# Nanobody design against a Nocardioides ASCH domain-containing protein

Target, an ASCH domain-containing protein from Nocardioides: MSDTESLVAAFWEVAKRRARLSSLPGYFGPSALESLAPPAWSFGDSADGEALLTELLASGSLTSEVPLSDYTDADEALPETGTLGILLDGAGAPVALVVTDEVQVSTAAAGETVSETLRVVYRA

Starting nanobody, numbered sequentially rather than by an antibody scheme: QVQLVESGGGLVQAGGSLRLSCAASRSGPRVLRMGWYRQAPGKQRELVADISRRGRTNYADSVKGRFTIARDNAKNTAYLQMNSLKPEDTAVYYCNARVRYPFSYNLWGQGTQVTVSS

Computed backbone of the complex, before any changes:
């Protein structure tokens, strides 16, 4: 088990007890999903990634907007509310449990846009 | 975690060719779209070319017919072949990747100088 896997597992054990998972959109209770940590990722260690992490932790949420064509051209499903993730900092340490809080498809002059909002539900 | 590793660039005479490459360092999250933007001094950053995971391409009008973008999904690497280079192509070229895991966001490379001399 890698150091990152161990840190994520330890973080998840605390986060799943401290977070109010039953109040999240799309939560299905303490089923088999609670025995597995959500996927972990980071925005990377670049200045852009650090800025995104800082904004998310300071405000509690982060919204991105991307063209719908980025999903359809890649044959990717749209984001789904209720999807959990464990956010790592640039050094690979878990720092937050996050959820996809809102997904909207809207029409703009240049075409359809997918807006996705990520929300912090627990911080270490 | 995903990082972009850029290579290529440099000084070339007008009419010459260069090839840029940009690799995502891991294959973990899906890379929906990869491409290049460029910025010359005193100008706004502009799209040069991009390519989706399924191979759909877009090109700026100013580079159509001269530049070709391609992608190797097995290596998570995009390539920009730049032919018939002109002094007006001189700029810093930035790799961009739209990634998803599960949140979608942009990654940017550090930039690669391309200088085309007459």
């Amino acid at each position: 088990m890698s150091d990152t896997e161990s840190l994520v597992a330890a973080f998840w054990e605390v986060a799943k007890r401290r977070a109010r998972l039953s109040s999240l959109p799309g939560y299905f209770g303490p089923s088999a999903l609670e025995s597995l940590a959500p996927p972990a990722w980071s925005f990377g260690d670049s200045a852009d990634g650090e800025a995104l992490l800082t904004e998310l932790l300071a405000s509690g949420s982060l919204t991105s907007e991307v063209p719908l064509s980025d999903y359809t051209d890649a044959d990717e499903a749209l984001p789904e509310t209720g999807t959990l993730g464990i956010l790592l900092d640039g050094a690979g340490a878990p720092v937050a449990l996050v959820v996809t809080d809102e997904v909207q498809v809207s029409t703009a002059a240049a075409g359809e846009t997918v807006s996705e909002t990520l929300r912090v539900v627990y911080r270490a | 975690q995903v990082q972009l590793v850029e290579s290529g660039g440099g000084l070339v005479q007008a009419g010459g060719s260069l090839r840029l490459s940009c690799a995502a360092s891991r294959s973990g999250p899906r890379v929906l779209r990869m491409g290049w933007y460029r910025q010359a001094p005193g100008k706004q950053r502009e799209l040069v070319a991009d390519i989706s995971r399924r191979g759909r391409t877009n090109y700026a009008d100013s580079v159509k017919g001269r530049f070709t973008i391609a992608r190797d999904n097995a290596k998570n690497t995009a390539y920009l072949q730049m032919n018939s280079l002109k002094p007006e192509d001189t700029a810093v070229y930035y790799c961009n990747a739209r990634v998803r895991y599960p949140f979608s966001y942009n990654l940017w490379g550090q930039g690669t100088q391309v200088t085309v001399s007459s």

All structures and outcomes here are computed predictions, and none has been tested experimentally.

## The CDR3 loop

What does Y to P at position 101 do to the binder, whose tyrosine rests against target P39 and W41?

Prediction: The substitution is tolerated, with little change, and the starting design remains the incumbent, the best so far. Proline keeps the W41 contact but loses P39, suggesting that the aromatic ring is dispensable here.

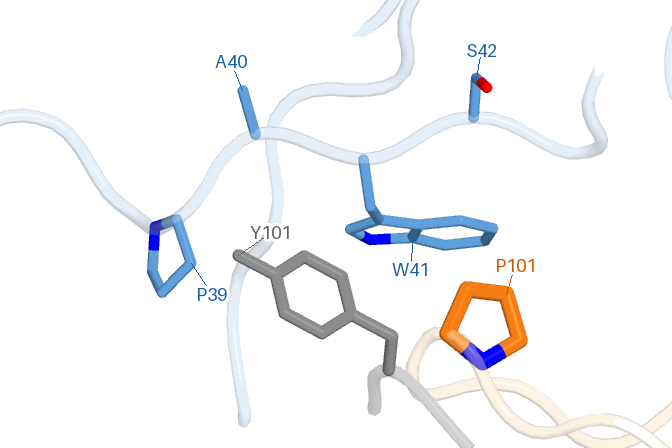
Y to P at binder position 101 near target P39, W41 and S42, with the old side chain gray, the new one orange and target residues blue. Throughout, dashed lines are the polar contacts of just the one model drawn; a bond that most other predictions lack is treated as absent in the text.

Binder S104 hydrogen-bonds to target S64 through its backbone, and also to target Y71. What follows from S to N at position 104?

Prediction: The calculation disfavors it, and the incumbent stays. The variant cannot be placed reliably on the target, so no contacts explain the result. Asparagine is also polar, but may be too long for this spot.

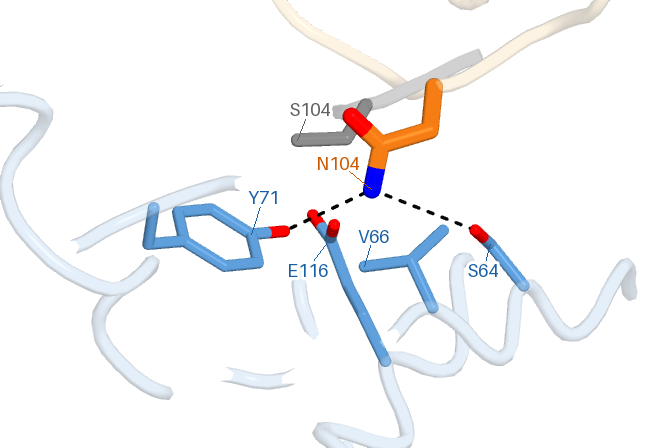
S to N at binder position 104, with target S64, V66, Y71 and E116.

How does the binder fare with P to G at position 102 and N to T at position 106? The proline lies against target W41, while the asparagine has no consistent partner.

Prediction: Predicted affinity rises sharply, and this variant becomes the incumbent. G102 only grazes target W41, E116 and L118, and T106 brushes target D48, so direct contacts hardly explain the gain. Removing proline may let CDR3 settle better, though neither substitution can be credited alone.

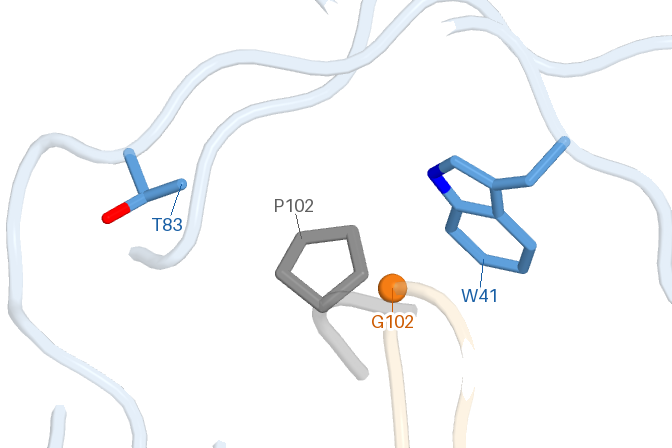
P to G at binder position 102, with target W41 and T83.

## Side chains and backbone in CDR2 and CDR3

Binder R56 forms a salt bridge with target D73, and binder F103 nestles among target W41, F43, L62, T63, S64, E116 and L118. What comes of R to K at position 56 with F to L at position 103?

Prediction: The pair is tolerated but does not displace the incumbent. Lysine keeps the salt bridge, and leucine keeps the pocket contacts apart from W41 and T63. Preserving charge at one site and hydrophobic bulk at the other probably suffices.

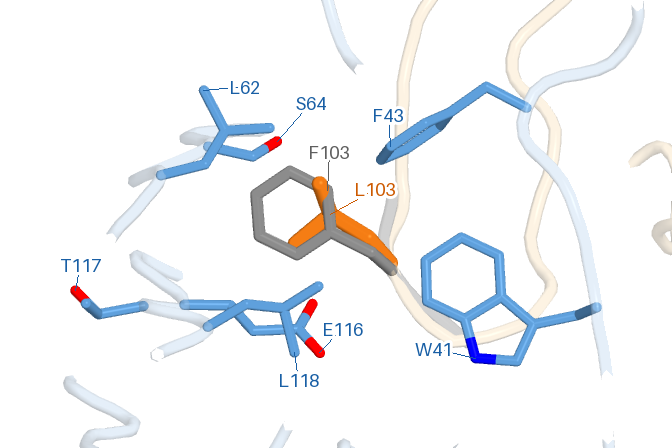
F to L at binder position 103, with target W41, F43, L62, S64, E116 and L118.

What about S to P at position 104, where the binder's serine hydrogen-bonds to target S64 and Y71?

Prediction: The predicted effect is negative, and the variant is dropped. Proline sits against target S64 and V66 but makes neither hydrogen bond. It has no backbone NH and no hydroxyl, and its packing apparently cannot make up for them.

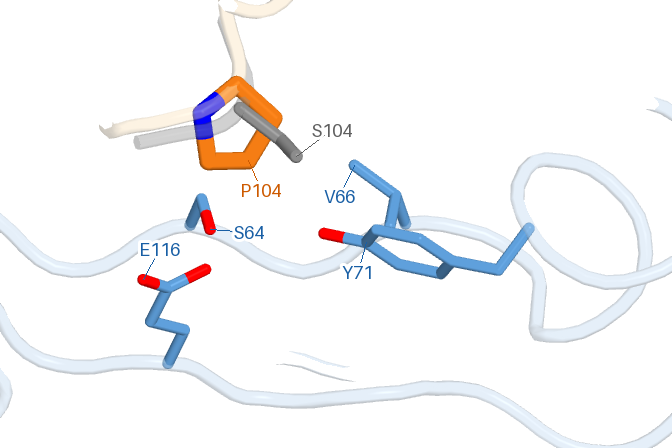
S to P at binder position 104, with target S64, V66, Y71 and E116.

Now that the binder carries G102 and T106, what does Y to P at position 101 do? The tyrosine currently leans on target W41.

Prediction: This time it is predicted to be severely damaging, and the incumbent stands. No dependable bound arrangement emerges. Perhaps the loop with G102 needs a backbone shape at 101 that proline cannot adopt. A substitution tolerated in one sequence needs retesting once its neighbors change.

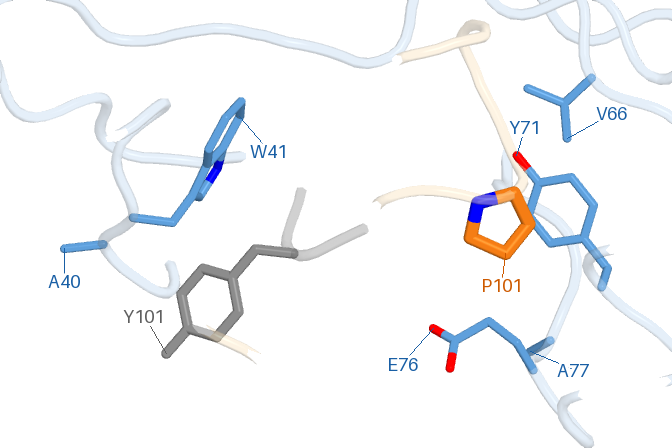
Y to P at binder position 101, laid onto the earlier design's pose, with target A40, W41, V66 and Y71.

Binder R100 touches target P79 and forms salt bridges with E76 and E116, while binder S104 bonds to target S64 and Y71. How do R to F at position 100 and S to A at position 104 fare together?

Prediction: Predicted affinity falls steeply, so neither is kept. Phenylalanine contacts target Y71, E76 and P79 but cannot pair with their acidic surroundings as arginine does, and alanine makes only faint contacts. The lost salt bridges, the lost hydrogen bonds or both could be responsible.

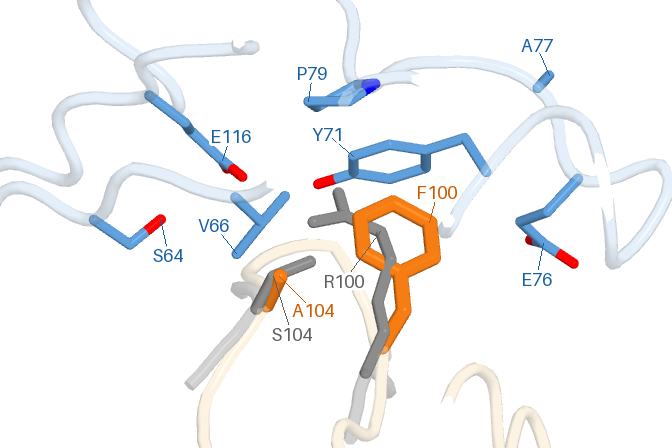
R to F at binder position 100 and S to A at position 104, with target S64, Y71, E76, P79 and E116.

## Around target D73 and E76, and back along CDR3

What happens with S to I at position 52 and Y to T at position 101? The binder's serine hydrogen-bonds to target D73, and its tyrosine touches target W41.

Prediction: The outcome is essentially unchanged, as is the incumbent. Isoleucine trades the hydrogen bond for packing against target D73 and A74, and threonine still reaches W41. Neither that bond nor the ring at 101 appears essential.

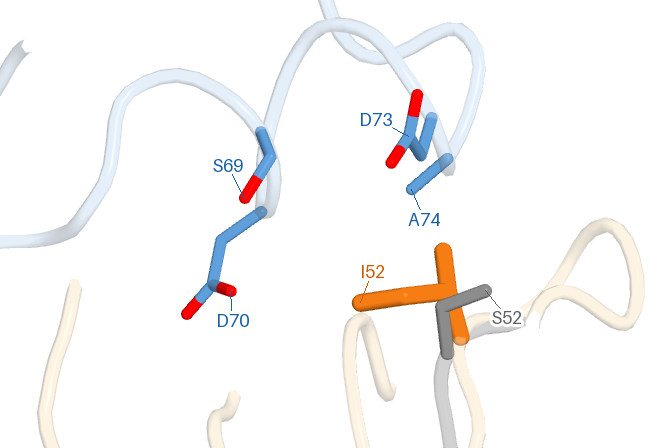
S to I at binder position 52, with target S69, D70, D73 and A74.

Binder R30, in CDR1, forms a salt bridge with target E76 and a hydrogen bond to the backbone of A74; binder T106 just brushes target D48. What is the effect of R to H at position 30 with T to H at position 106?

Prediction: The variant is disfavored by the calculation and set aside. H30 touches E76 but makes neither polar interaction, and H106 still only skims D48. Histidine is shorter than arginine and mostly uncharged, making position 30 the likelier, though unproven, cause.

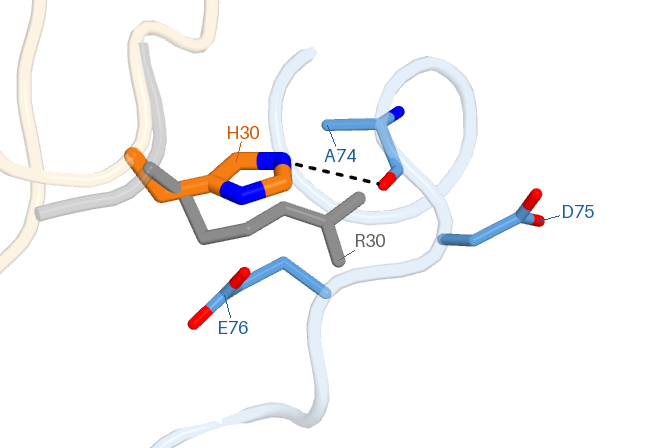
R to H at binder position 30, with target A74, D75 and E76.

Binder R54 lies against target D73, hydrogen-bonds to the backbone of T72 and forms a salt bridge with D75. What does R to A at position 54 bring?

Prediction: The substitution is predicted to be advantageous and enters the incumbent. Alanine keeps only the D73 contact, and binder R33 also loses its salt bridge to D73, so the contacts do not explain the gain. Possibly the arginine crowds a region already rich in positive charge from binder R33, R53 and R56.

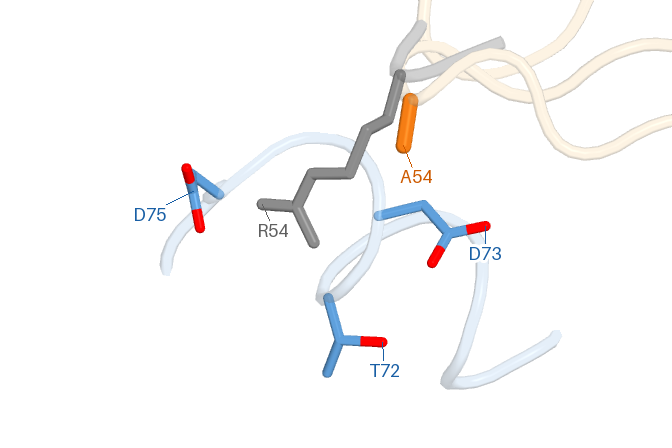
R to A at binder position 54, with target T72, D73 and D75.

What results from S to G at position 52 and G to V at position 102? The binder's serine bonds to target D73, while its glycine lightly touches target W41, E116 and L118.

Prediction: Predicted affinity falls, and the incumbent holds. G52 nearly loses touch with D73. V102 settles against target P39 and W41, while binder F103 loses its W41 contact. Branched valine may disturb its neighbor, but the weaker contact at 52 could matter too.

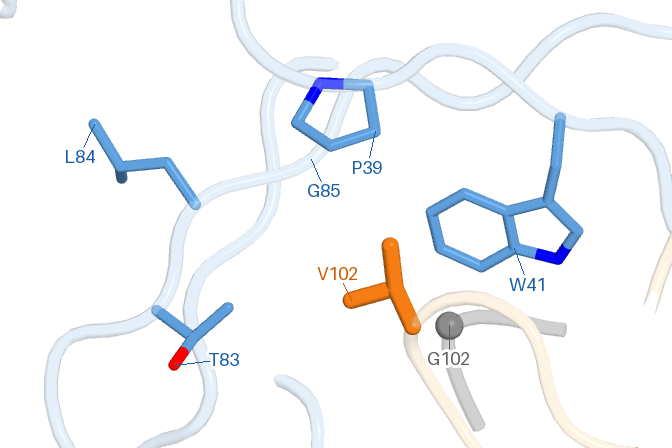
G to V at binder position 102, with target P39, W41, T83, L84 and G85.

Binder S52 hydrogen-bonds to target D73, and binder S104 to target S64 and Y71. How does the interface respond to S to F at position 52 and S to W at position 104?

Prediction: The effect is strongly negative in the calculation, and both serines stay. F52 lies against target D70 and D73. W104 contacts target V66 and bonds to Y71, but the backbone bond to S64 disappears. Either ring may be too large, although trouble at 104 would fit the other replacements there.

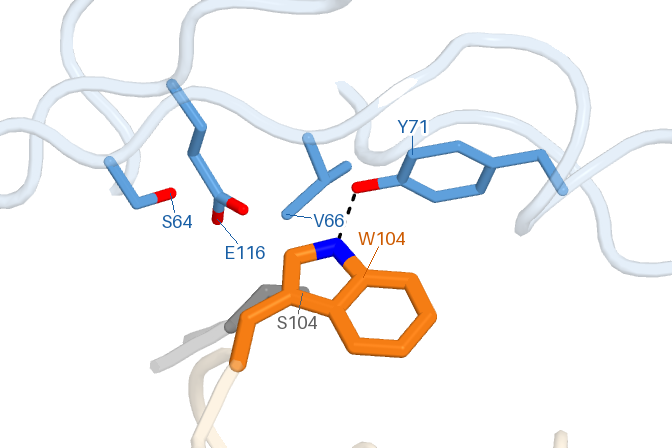
S to W at binder position 104, with target S64, V66, Y71 and E116.

## The surface around target W41 and F43

Binder Y101 touches target W41, and binder Y105 covers target F43 and L52. What do Y to F at position 101 and Y to K at position 105 do?

Prediction: Together they are predicted to be very damaging and are not carried forward. F101 keeps the W41 contact. K105 touches L52 and bonds to the backbone of F43, but no longer packs against that residue. A charged chain replacing a ring on this hydrophobic patch is the more plausible cause.

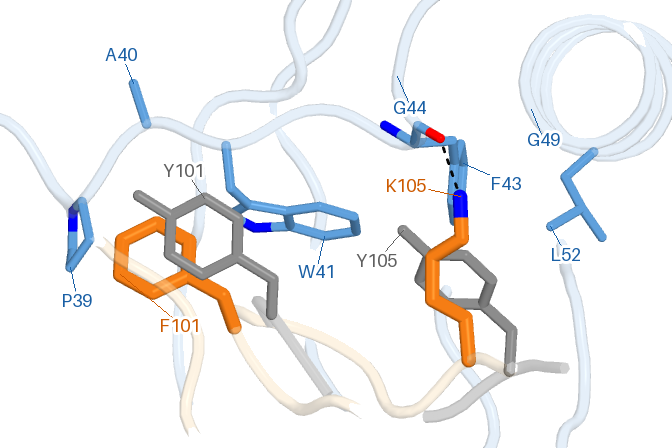
Y to K at binder position 105 and Y to F at position 101, with target W41, F43, G44 and L52.

What of F to W at position 103 with Y to L at position 105? The binder's F103 fills the pocket around target W41, F43, L62 and L118, and its Y105 spans target F43 and L52.

Prediction: The calculation disfavors the pair, leaving the incumbent in place. Tryptophan contacts the same residues as phenylalanine, whereas leucine reaches F43 but not L52. Thinner coverage at 105 may be the cost, though a tight fit at 103 cannot be excluded.

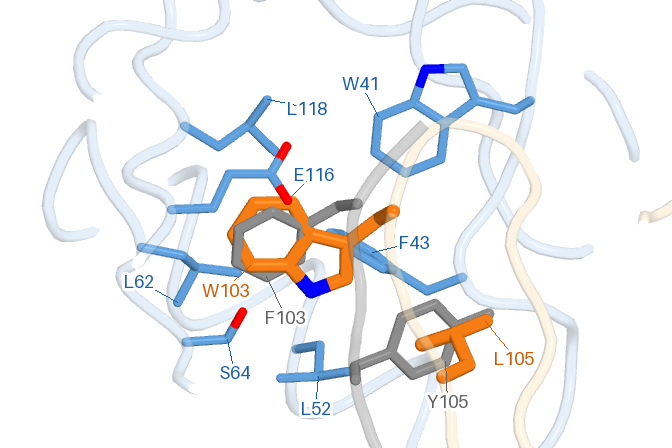
F to W at binder position 103 and Y to L at position 105, with target W41, F43, L52, L62 and L118.

How does F to N at position 103 fare alone, in the pocket where the binder's ring meets target W41, F43, L62 and L118?

Prediction: Predicted affinity drops greatly, and F103 stays. The variant finds no reliable position on the target. A polar amide is probably a poor occupant for this largely hydrophobic pocket.

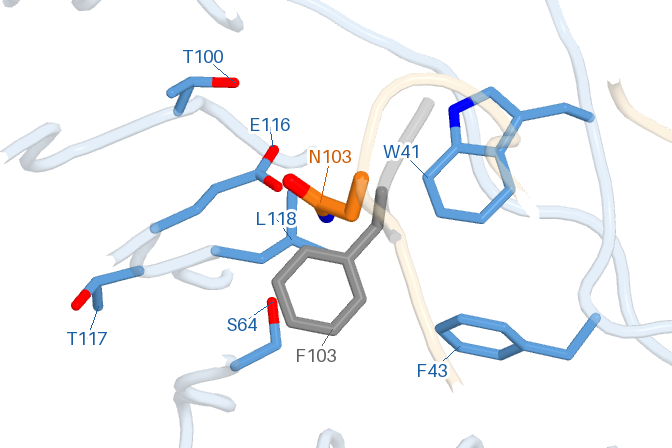
F to N at binder position 103, laid onto the earlier design's pose, with target W41, F43, S64, E116 and L118.

And F to A at position 103, replacing the same binder ring in the same pocket?

Prediction: This too is predicted to be highly damaging, so the incumbent remains. Alanine touches only target W41 and L118. Since leucine is tolerated alongside K56, the pocket seems to need hydrophobic bulk as opposed to mere absence of polarity.

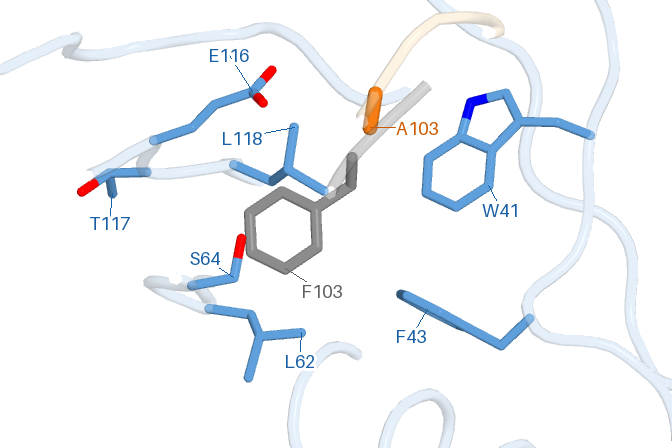
F to A at binder position 103, with target W41, F43, L62, S64, E116 and L118.

Binder G102 makes only glancing contact with target W41, E116 and L118. What does G to F at position 102 change?

Prediction: The substitution is tolerated without a clear gain, and glycine is kept. The ring reaches target W41, T83, L84, G85, V98 and L118. There is evidently room here, but the added packing may be offset by lost backbone freedom.

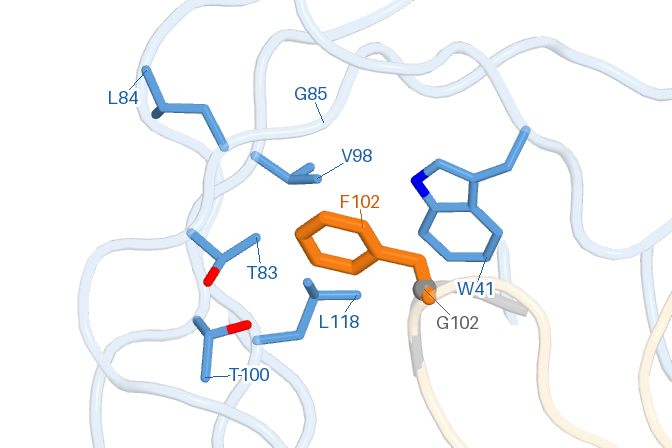
G to F at binder position 102, with target W41, T83, L84, G85, V98 and L118.

What happens with Y to V at position 101 and Y to F at position 105, where the binder's tyrosines meet target W41 and target F43 and L52, respectively?

Prediction: The variant is favored by the calculation and becomes the incumbent. Both new residues keep the same partners, so the contacts reveal no cause. Shedding a hydroxyl at 105 may suit the hydrophobic patch, but valine could equally contribute.

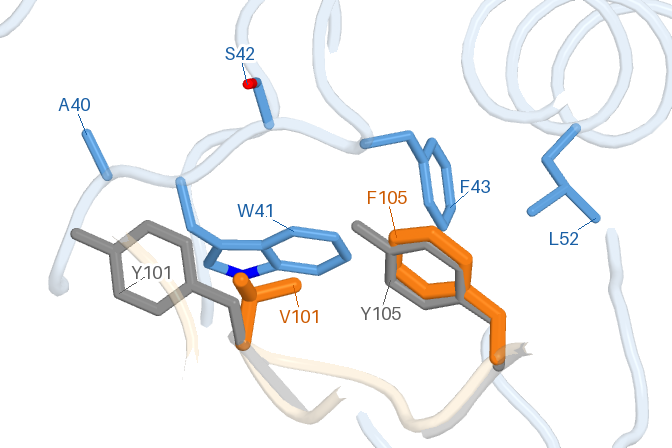
Y to F at binder position 105 and Y to V at position 101, with target W41, S42, F43 and L52.

## The whole interface

This incumbent is the best design overall, predicted to be far better than the start and modelled with a confident interface. It carries A54, V101, G102, F105 and T106.

Final nanobody: QVQLVESGGGLVQAGGSLRLSCAASRSGPRVLRMGWYRQAPGKQRELVADISRAGRTNYADSVKGRFTIARDNAKNTAYLQMNSLKPEDTAVYYCNARVRVGFSFTLWGQGTQVTVSS

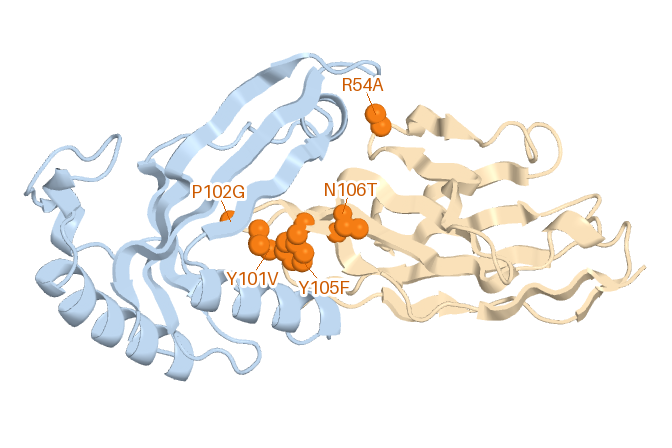
The final complex, with the target pale blue, the binder pale orange and side chains that differ from the start as orange spheres.

The predictions favor a binder anchored by CDR3 positions 103 to 105. Position 103 wants a large hydrophobic side chain among target W41, F43, L62 and L118. Position 104 wants serine, bonding to target S64 and Y71. Position 105 does best with an aromatic ring across target F43 and L52, though it changes only in paired substitutions. Positions 101 and 102 accept more varied side chains.

On the acidic surface, the favored design pairs binder R30 with target E76, R33 and R98 with D70, R56 with D73, and R100 with E116. Lysine also appears to serve at 56. Extra positive charge is not always useful, since alanine is favored over arginine at 54.

The predictions argue against small or polar residues at 103, replacing S104, and proline at 101 beside G102. Less certainly, they discourage lysine at 105 and giving up the arginines at 30 and 100.